# Reading the interface of a minibinder for a four-helix bundle

The target is a PA2169 family four-helix-bundle protein from a Chloroflexaceae bacterium, and the sequence used here may be just one domain of it.

Target sequence: MTTLQDTTVDTLHHLLMLNRDSAEAYHQAANGTQHPRIKALLLQCAEQYETFCADLETAIVRCGGTPEPGGRPLAALQRGWRNLTQVLGGQNDHAIVQACKYSEQQAVYAYQDALDQDPPLPAEIRLLLTRHYMHVQDALEKITAMEVATGH

Starting binder: DDERDERRRELLEILREALALIRLAIRAADDDDDDGDDGFDPYDASYAVNFAFFIIVVILAALRELDQ

A model of the two together, with the target as the first chain:
Amino acid sequence: MTTLQDTTVDTLHHLLMLNRDSAEAYHQAANGTQHPRIKALLLQCAEQYETFCADLETAIVRCGGTPEPGGRPLAALQRGWRNLTQVLGGQNDHAIVQACKYSEQQAVYAYQDALDQDPPLPAEIRLLLTRHYMHVQDALEKITAMEVATGH
Amino acid sequence: DDERDERRRELLEILREALALIRLAIRAADDDDDDGDDGFDPYDASYAVNFAFFIIVVILAALRELDQ
């Protein structure tokens, strides 16, 4: 039997996993760039997603759920990223920013879907997710400006 | 020229590894649930696909730079 509480916990779990993915991706991207302004922006985004993860874990517990442990090991991808950054030698910061823009757009879509779901999430959860959504949109705007500044 | 060819080869090897991991994630989603679900296991597939795609975008941009 599926209840609004069960549906809410499921939605929060989906967002939690996506935000964990984003935090890790931004940390890896920041380690791969030598451009100080880009690196600082990427680390700010990683910290933002880590804060979102903490918020979502708290919300899951308050809804009677248990936050699931993190996802599958990514040793092969982490190794691939390290190899890639060695080959690049700090080149192609534009491409790193493009990948971050893609990640932010996926986050926008995920929060939009959660906020638009039927039946609606409880009001306090919608308020939390709306705050996250606004911050993700703001981050997307900053990353898009960085993309323009690094690209042609 | 030898340095550029080596870099291209290294980028292509990393690309093949990322694509293989995406393929693995897609196969895992298909084996786990085919009952009307066109997507992937949201937790595992999202994680693998998102980071692998991130890597792929960077590789493609780097390959374009080598062709200039």
């Amino acid at each position: 039997m599926t209840t609004l509480q069960d549906t809410t916990v499921d939605t929060l779990h989906h967002l939690l996993m996506l935000n964990r993915d984003s935090a890790e991706a931004y940390h890896q991207a920041a380690n791969g760039t030598q451009h100080p302004r880009i690196k600082a922006l990427l680390l700010q985004c990683a910290e933002q997603y880590e804060t979102f993860c903490a918020d979502l874990e708290t919300a899951i517990v308050r809804c009677g759920g248990t936050p699931e442990p993190g996802g599958r090991p990514l040793a092969a991808l982490q190794r691939g990223w390290r190899n890639l950054t060695q080959v690049l030698g700090g080149q192609n910061d534009h491409a790193i920013v493009q990948a971050c823009k893609y990640s932010e757009q996926q986050a926008v879509y995920a929060y939009q879907d959660a906020l638009d779901q039927d039946p609606p999430l409880p009001a306090e959860i919608r308020l939390l997710l709306t705050r996250h959504y606004m911050h993700v949109q703001d981050a997307l705007e900053k990353i898009t400006a960085m993309e323009v500044a690094t690209g042609h | 020229d030898d340095e550029r060819d080596e870099r291209r080869r290294e980028l292509l090897e990393i690309l093949r590894e990322a694509l293989a991991l995406i393929r693995l994630a897609i196969r895992a989603a298909d084996d786990d649930d085919d009952d009307g679900d066109d997507g992937f296991d949201p937790y595992d597939a999202s994680y693998a696909v998102n980071f692998a795609f991130f890597i792929i975008v960077v590789i493609l941009a780097a390959l374009r730079e080598l062709d200039q």

The site spans the target's helical stretches from M17 to A29, A76 to L88 and H94 to S103, along with the loop from E68 to L74. The binder has 68 residues and presents two helices joined by an acidic loop. Each mutant is made from the running best and compared with it. Every structure and binding outcome here is predicted by computation, and none is measured.

## The edges of the interface

Is A61V, late in the binder's second helix, a predicted gain, a loss or neutral for binding? A gain. Alanine rests on the target's A95 alone, while valine also reaches Q98, which probably helps cover this edge. The binder's R7 loses its packing on the target's V87, but the mutant becomes the running best.

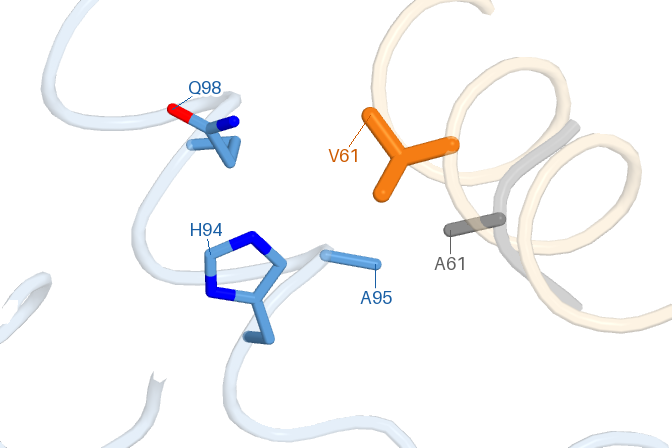
A61V beside the target's H94, A95 and Q98, with the old side chain in gray, the new one in orange and target residues in blue. Only one of the repeated predictions is pictured each time, with dashes for its possible hydrogen bonds; the text counts only contacts that most of the models share.

Should we expect R7K, in the first helix, to boost binding? Yes, a boost is likely. Arginine grazes the target's V87 and Q91, and lysine only V87, so the local contacts offer little explanation. Elsewhere, the binder's A62 settles against the target's L88. K7 is carried forward.

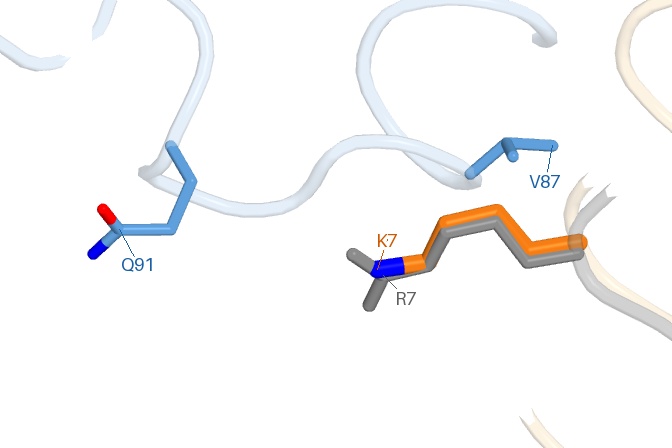
R7K near the target's V87 and Q91.

How does D44E, early in the second helix, compare with the running best in predicted affinity? It matches it closely. Aspartate brushes the target's G71 and R72, and the longer glutamate brushes R72 and L74. The charge is the same and the contact stays light. D44 remains.

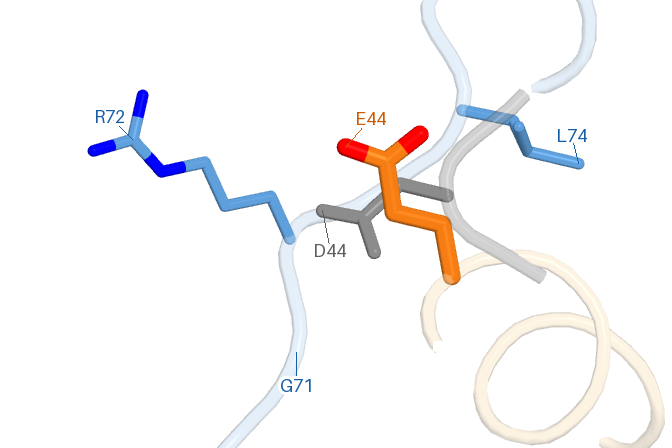
D44E next to the target's G71, R72 and L74.

## The second helix and its facing surface

Does the binder bind better in the model with F54Y? No, far worse. Both rings sit against the target's A29, W81, A99 and C100, but the binder's A52 and I55 now lose the target's L77. Tyrosine adds only a hydroxyl, and this largely nonpolar pocket probably has neither room nor a good partner for it.

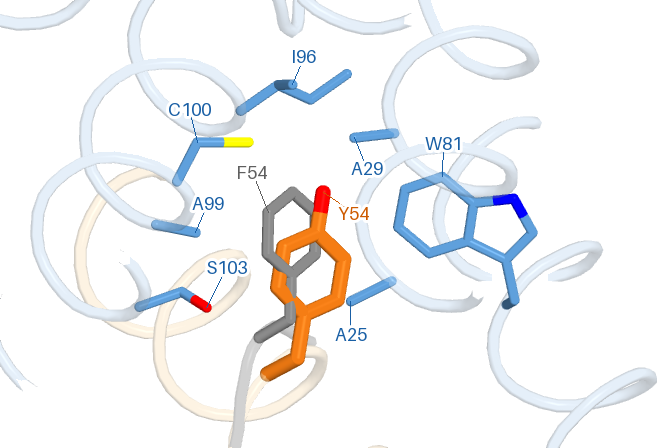
F54Y among the target's A29, W81, A99 and C100.

Do L21F in the first helix and A48L and N50A in the second add up to a predicted gain, a loss or no change? A large loss. The binder's F21 keeps the target's L74 and L77 but drops A76, while L48 turns a faint touch on L74 and L77 into packing. A50 gains a backbone hydrogen bond to the target's D21 but gives up the asparagine's bonds to S22 and the L18 backbone. Crowding and lost polar bonds are both plausible causes.

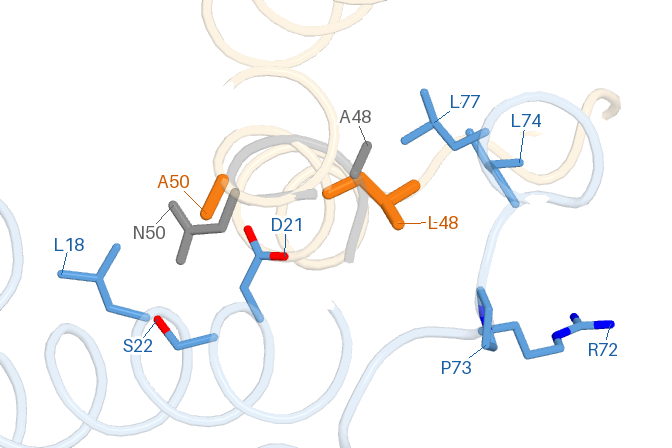
A48L and N50A near the target's L18, D21, S22, L74 and L77.

Should we expect A48R, N50D and F54H together to improve binding? No, expect a steep decline. The mutant has no reliable docked structure, so its contacts are unknown. The substitutions put a positive charge near the target's L74 and L77, an acid beside its D21 and a polar ring by its W81. Any of these could be costly.

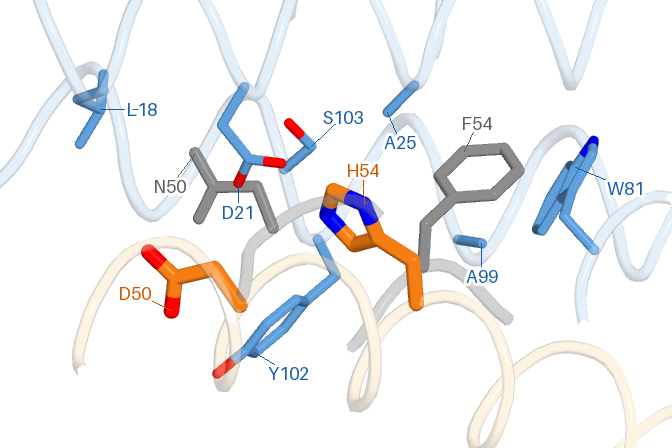
F54H and N50D with the target's L18, D21, W81 and A99.

Where does V58I stand against the running best in computed affinity? It falls short. Valine packs on the target's W81, L84 and A95, and isoleucine adds I96 and A99. However, the binder's I55 loses the target's L77, and its A62 loses L88. The extra carbon may prop the helix away from the surface, so touching more at one position need not help.

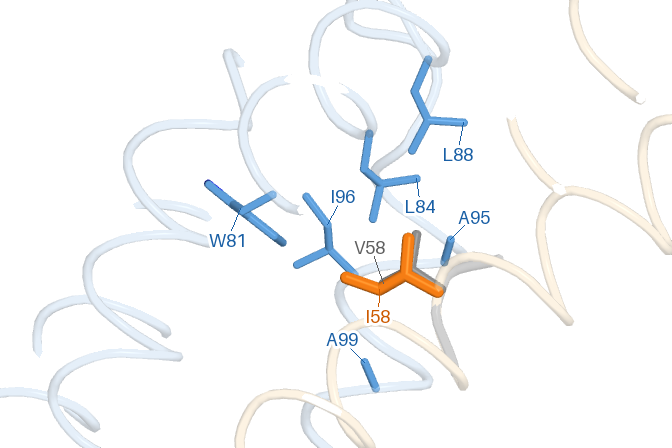
V58I among the target's W81, L84, A95, I96 and A99.

Is binding predicted to be better with P42E and A52G, both in the second helix? Yes, better. Neither residue at binder position 42 holds a steady contact, and glycine only skims the target's L77, where alanine packs. Elsewhere, the binder's G39 gains a backbone hydrogen bond to the target's R72, its D44 a salt bridge to R72, and its S46 a contact with M17. The helix may sit a little differently, though neither substitution can take sole credit. Both join the running best.

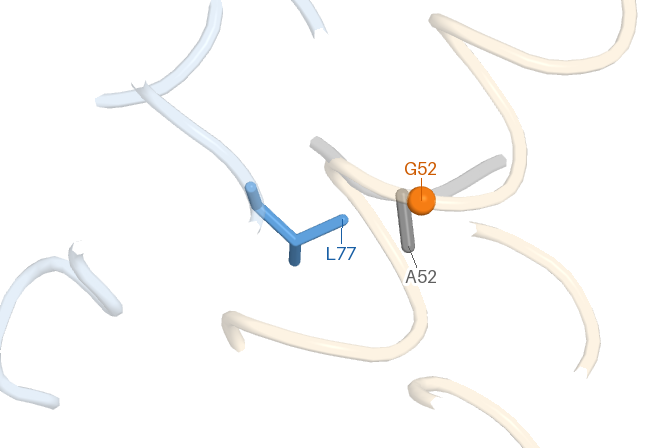
A52G beside the target's L77.

Would the prediction call G39E in the loop, with F51T and E65S in the second helix, a gain, a loss or neutral? A large loss. No dependable pose emerges. In the running best, the binder's G39 bonds to the target's R72, its E65 touches H94, and its F51 lies across A25, Q28, L77 and W81. A small threonine could hardly cover that last patch, though the other substitutions may contribute.

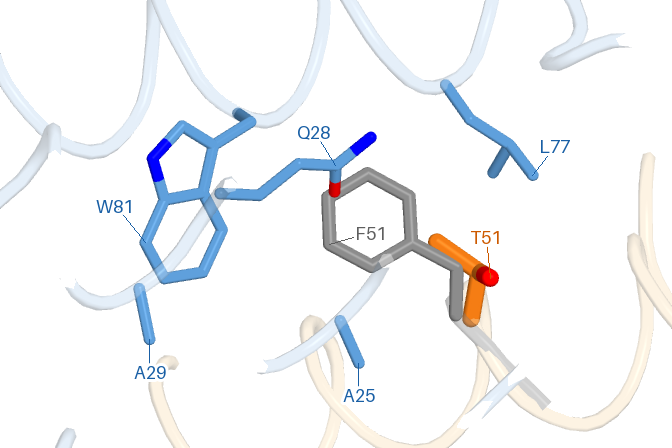
F51T facing the target's A25, Q28, A29, L77 and W81.

Are I59R and E65T likely to boost binding? No, expect a sharp drop. Again the model cannot place the binder with confidence. Isoleucine packs on the target's L84, a greasy neighbor that probably suits a charged arginine poorly. The effect of replacing the binder's E65, by the target's H94, cannot be separated out.

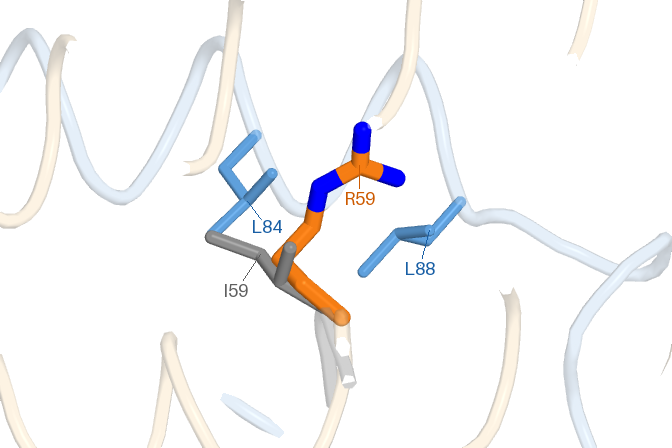
I59R near the target's L84 and L88.

How does F51Y compare with the running best in predicted affinity? It falls far short. Phenylalanine contacts the target's A25, Q28, L77 and W81. Tyrosine keeps Q28 and L77 and picks up Q78, but leaves A25 and W81. The hydroxyl seems to pull the ring out of its nonpolar seat.

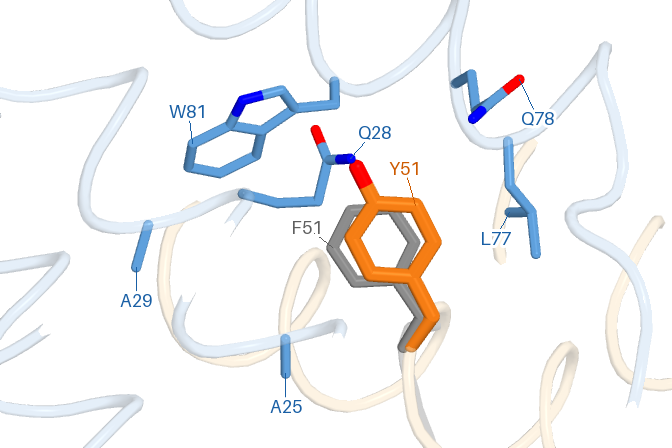
F51Y with the target's A25, Q28, L77, Q78 and W81.

Does the modelled binding improve when F51Y comes with V58T and the loop substitution D38G? No, it is far worse. The binder's Y51 keeps the target's W81 this time, but still trades A25 for Q78. T58 loses the target's I96, and binder position 38 only grazes R72 either way. The binder's Y47 also comes off the target's D21 and A25. F51Y alone gives a large drop, so this says little about the other two.

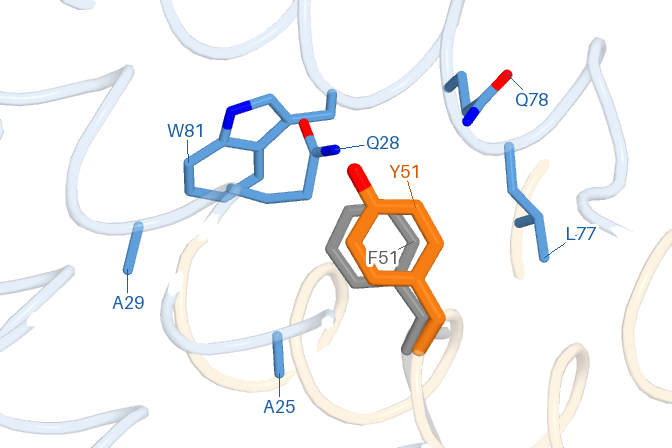
F51Y in the triple mutant, near the target's A25, Q28, L77, Q78 and W81.

## Around the target's loop and along the helix

Is Y47H, in the second helix, a computed gain, a loss or neutral? A loss. Tyrosine spreads over the target's D21, E24, A25, R72 and P73, whereas histidine touches R20, D21 and G71. The binder's G39 and D44 also lose contacts with R72. The larger ring probably helps by spanning the gap between the target's helix and loop.

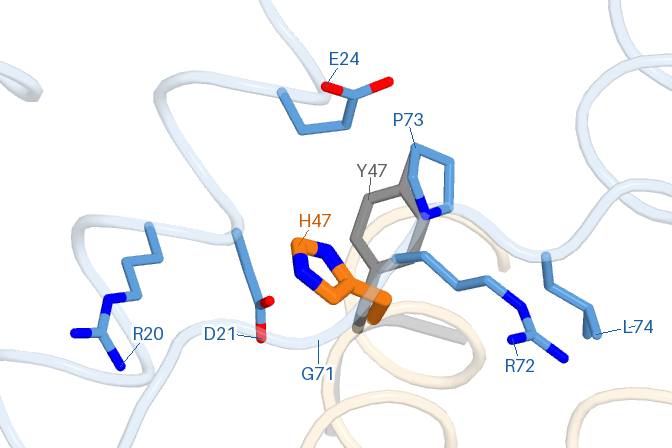
Y47H among the target's R20, D21, E24, G71, R72 and P73.

Should we expect stronger binding from F53R and V58E? No, expect it to be much weaker. The prediction finds no convincing complex. The binder's F53 has no steady contact to lose, but its V58 is tucked against the target's W81, L84, A95 and I96. Burying a glutamate there is the likelier problem, although the two are not tested apart.

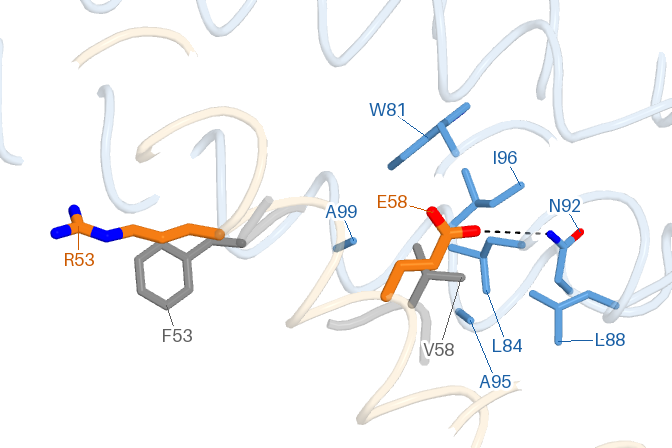
V58E and F53R, with the target's W81, L84, A95 and I96.

How do Y43H and E65R together measure up to the running best in predicted affinity? They come out about level. The binder's H43 gives up the tyrosine's packing on the target's M17 but keeps E68 and adds a hydrogen bond to it. R65 touches the target's H94 as glutamate does, and the binder's E42 ends up near the like-charged E68. These outer positions appear tolerant, unless the effects cancel. Neither substitution is kept.

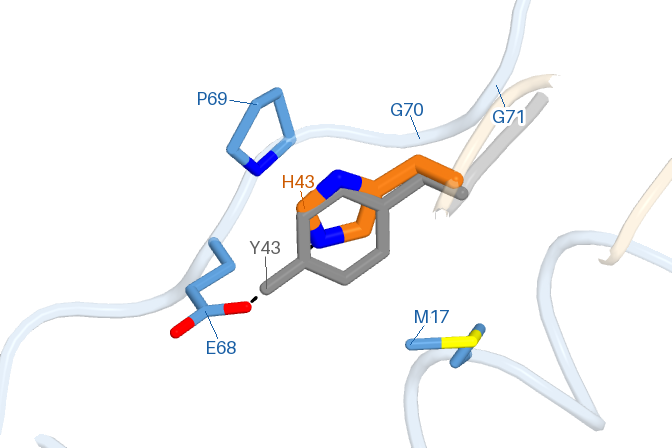
Y43H near the target's M17, E68, P69 and G70.

Is the binder predicted to hold the target better with V61S? No, about the same. Serine keeps valine's contacts with the target's A95 and Q98 and adds a hydrogen bond to Q98. Both residues reach Q98 where the original alanine does not, so reach may matter more here than greasiness. V61 stays.

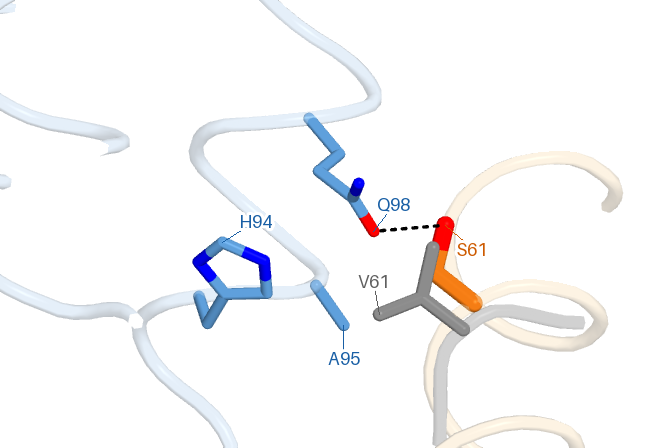
V61S beside the target's H94, A95 and Q98.

Does G52K count as a predicted gain, a loss or neutral? A large loss. Glycine sits lightly against the target's L77, and with lysine there is no trustworthy pose to inspect. Both alanine and glycine permit docking, which suggests that this spot has little room for a long, charged side chain.

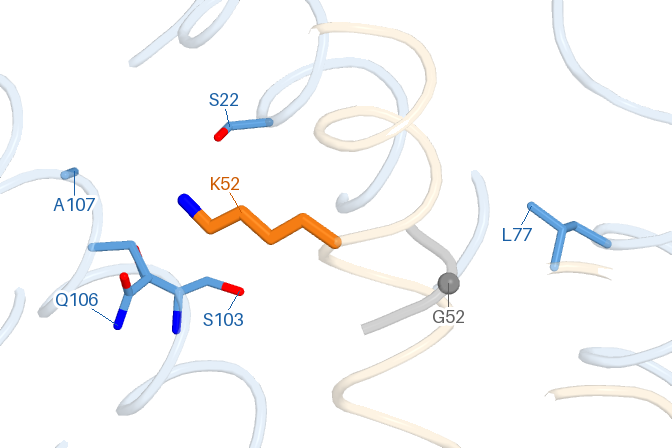
G52K laid onto the earlier design's pose, with the target's S22, L77, S103, Q106 and A107.

Is a boost in binding likely from F54K? No, expect a severe decline. Phenylalanine fills the pocket formed by the target's A29, W81, A99 and C100, while the lysine mutant has no confident placement. Lysine would bring a charge and no flat ring. Together with the tyrosine result, this suggests that the pocket favors a purely nonpolar side chain.

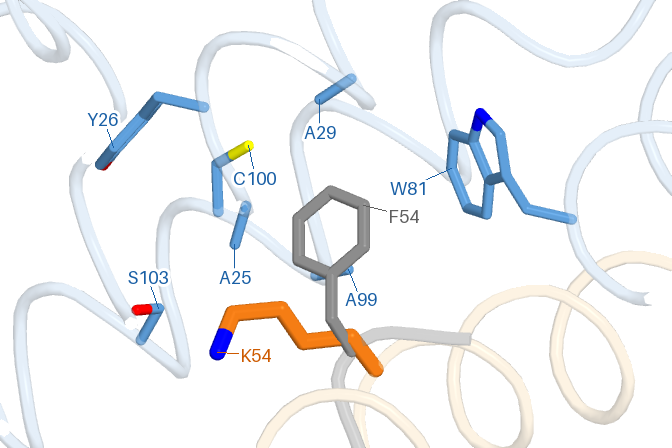
F54K among the target's A29, W81, A99 and C100.

How does a mutant with E10Q in the first helix and D44E and F53T in the second compare in predicted affinity? It outperforms the running best. The binder's Q10 stays on the target's V87, and T53 packs on Y102, where phenylalanine has no steady contact. E44 packs on the target's R72 and L74 but lacks the aspartate's salt bridge and hydrogen bond to R72. The binder's D41 now forms a salt bridge there, while its G39 lets go, and its N50 swaps a hydrogen bond to the target's D21 for one to S22. D44E alone is neutral in an earlier background, and the credit here cannot be divided. All three are kept.

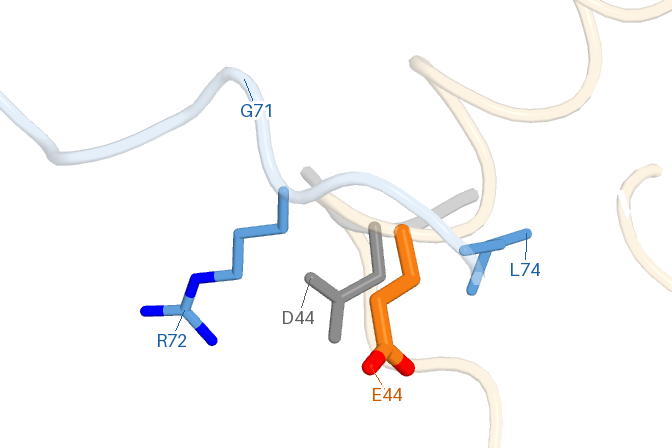
D44E in the triple mutant, beside the target's G71, R72 and L74.

## What this target wants

That last mutant is the best overall, with a confidently modelled interface and far better predicted binding than the starting binder. It carries R7K, E10Q, P42E, D44E, A52G, F53T and A61V.

Final binder: DDERDEKRRQLLEILREALALIRLAIRAADDDDDDGDDGFDEYEASYAVNFGTFIIVVILVALRELDQ

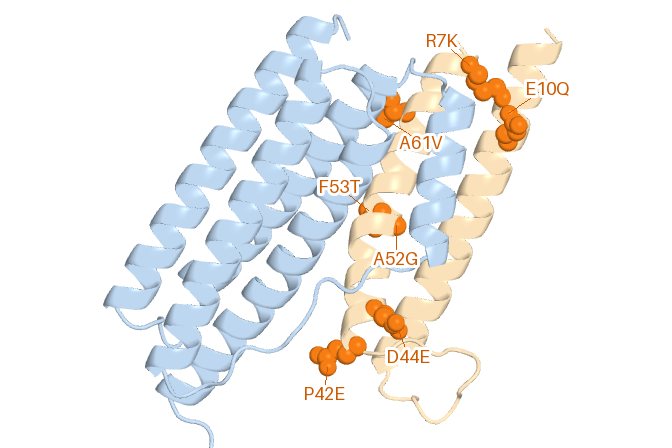
The final complex, with the target in pale blue, the binder in pale orange and side chains that differ from the start as orange spheres.

The predictions favor a nonpolar core on the binder's second helix, with phenylalanines at 51 and 54 flanking the target's W81 and valine at 58 against its W81, L84 and A95. The binder's I55 and I59 extend that face over the target's L77 and L84, and its L11, I14 and L21 add packing from the first helix.

Toward the target's loop, the predictions favor tyrosine over histidine at binder position 47. The best design also keeps N50 hydrogen bonded to the target's S22 and an acid within reach of its R72, though neither feature is tested alone. Binder position 52 appears to need a very small residue, and 61 does well with valine or serine reaching the target's Q98. Lysine is preferred to arginine at binder position 7, for reasons the contacts leave unclear.

The predictions argue against a hydroxyl on either core phenylalanine, extra bulk at 58 and lysine at 52 or 54. Charges at 58 and 59 also look risky, on the weaker evidence of combined substitutions. The modelled gains come from changes around a core that keeps F51, F54 and V58 intact.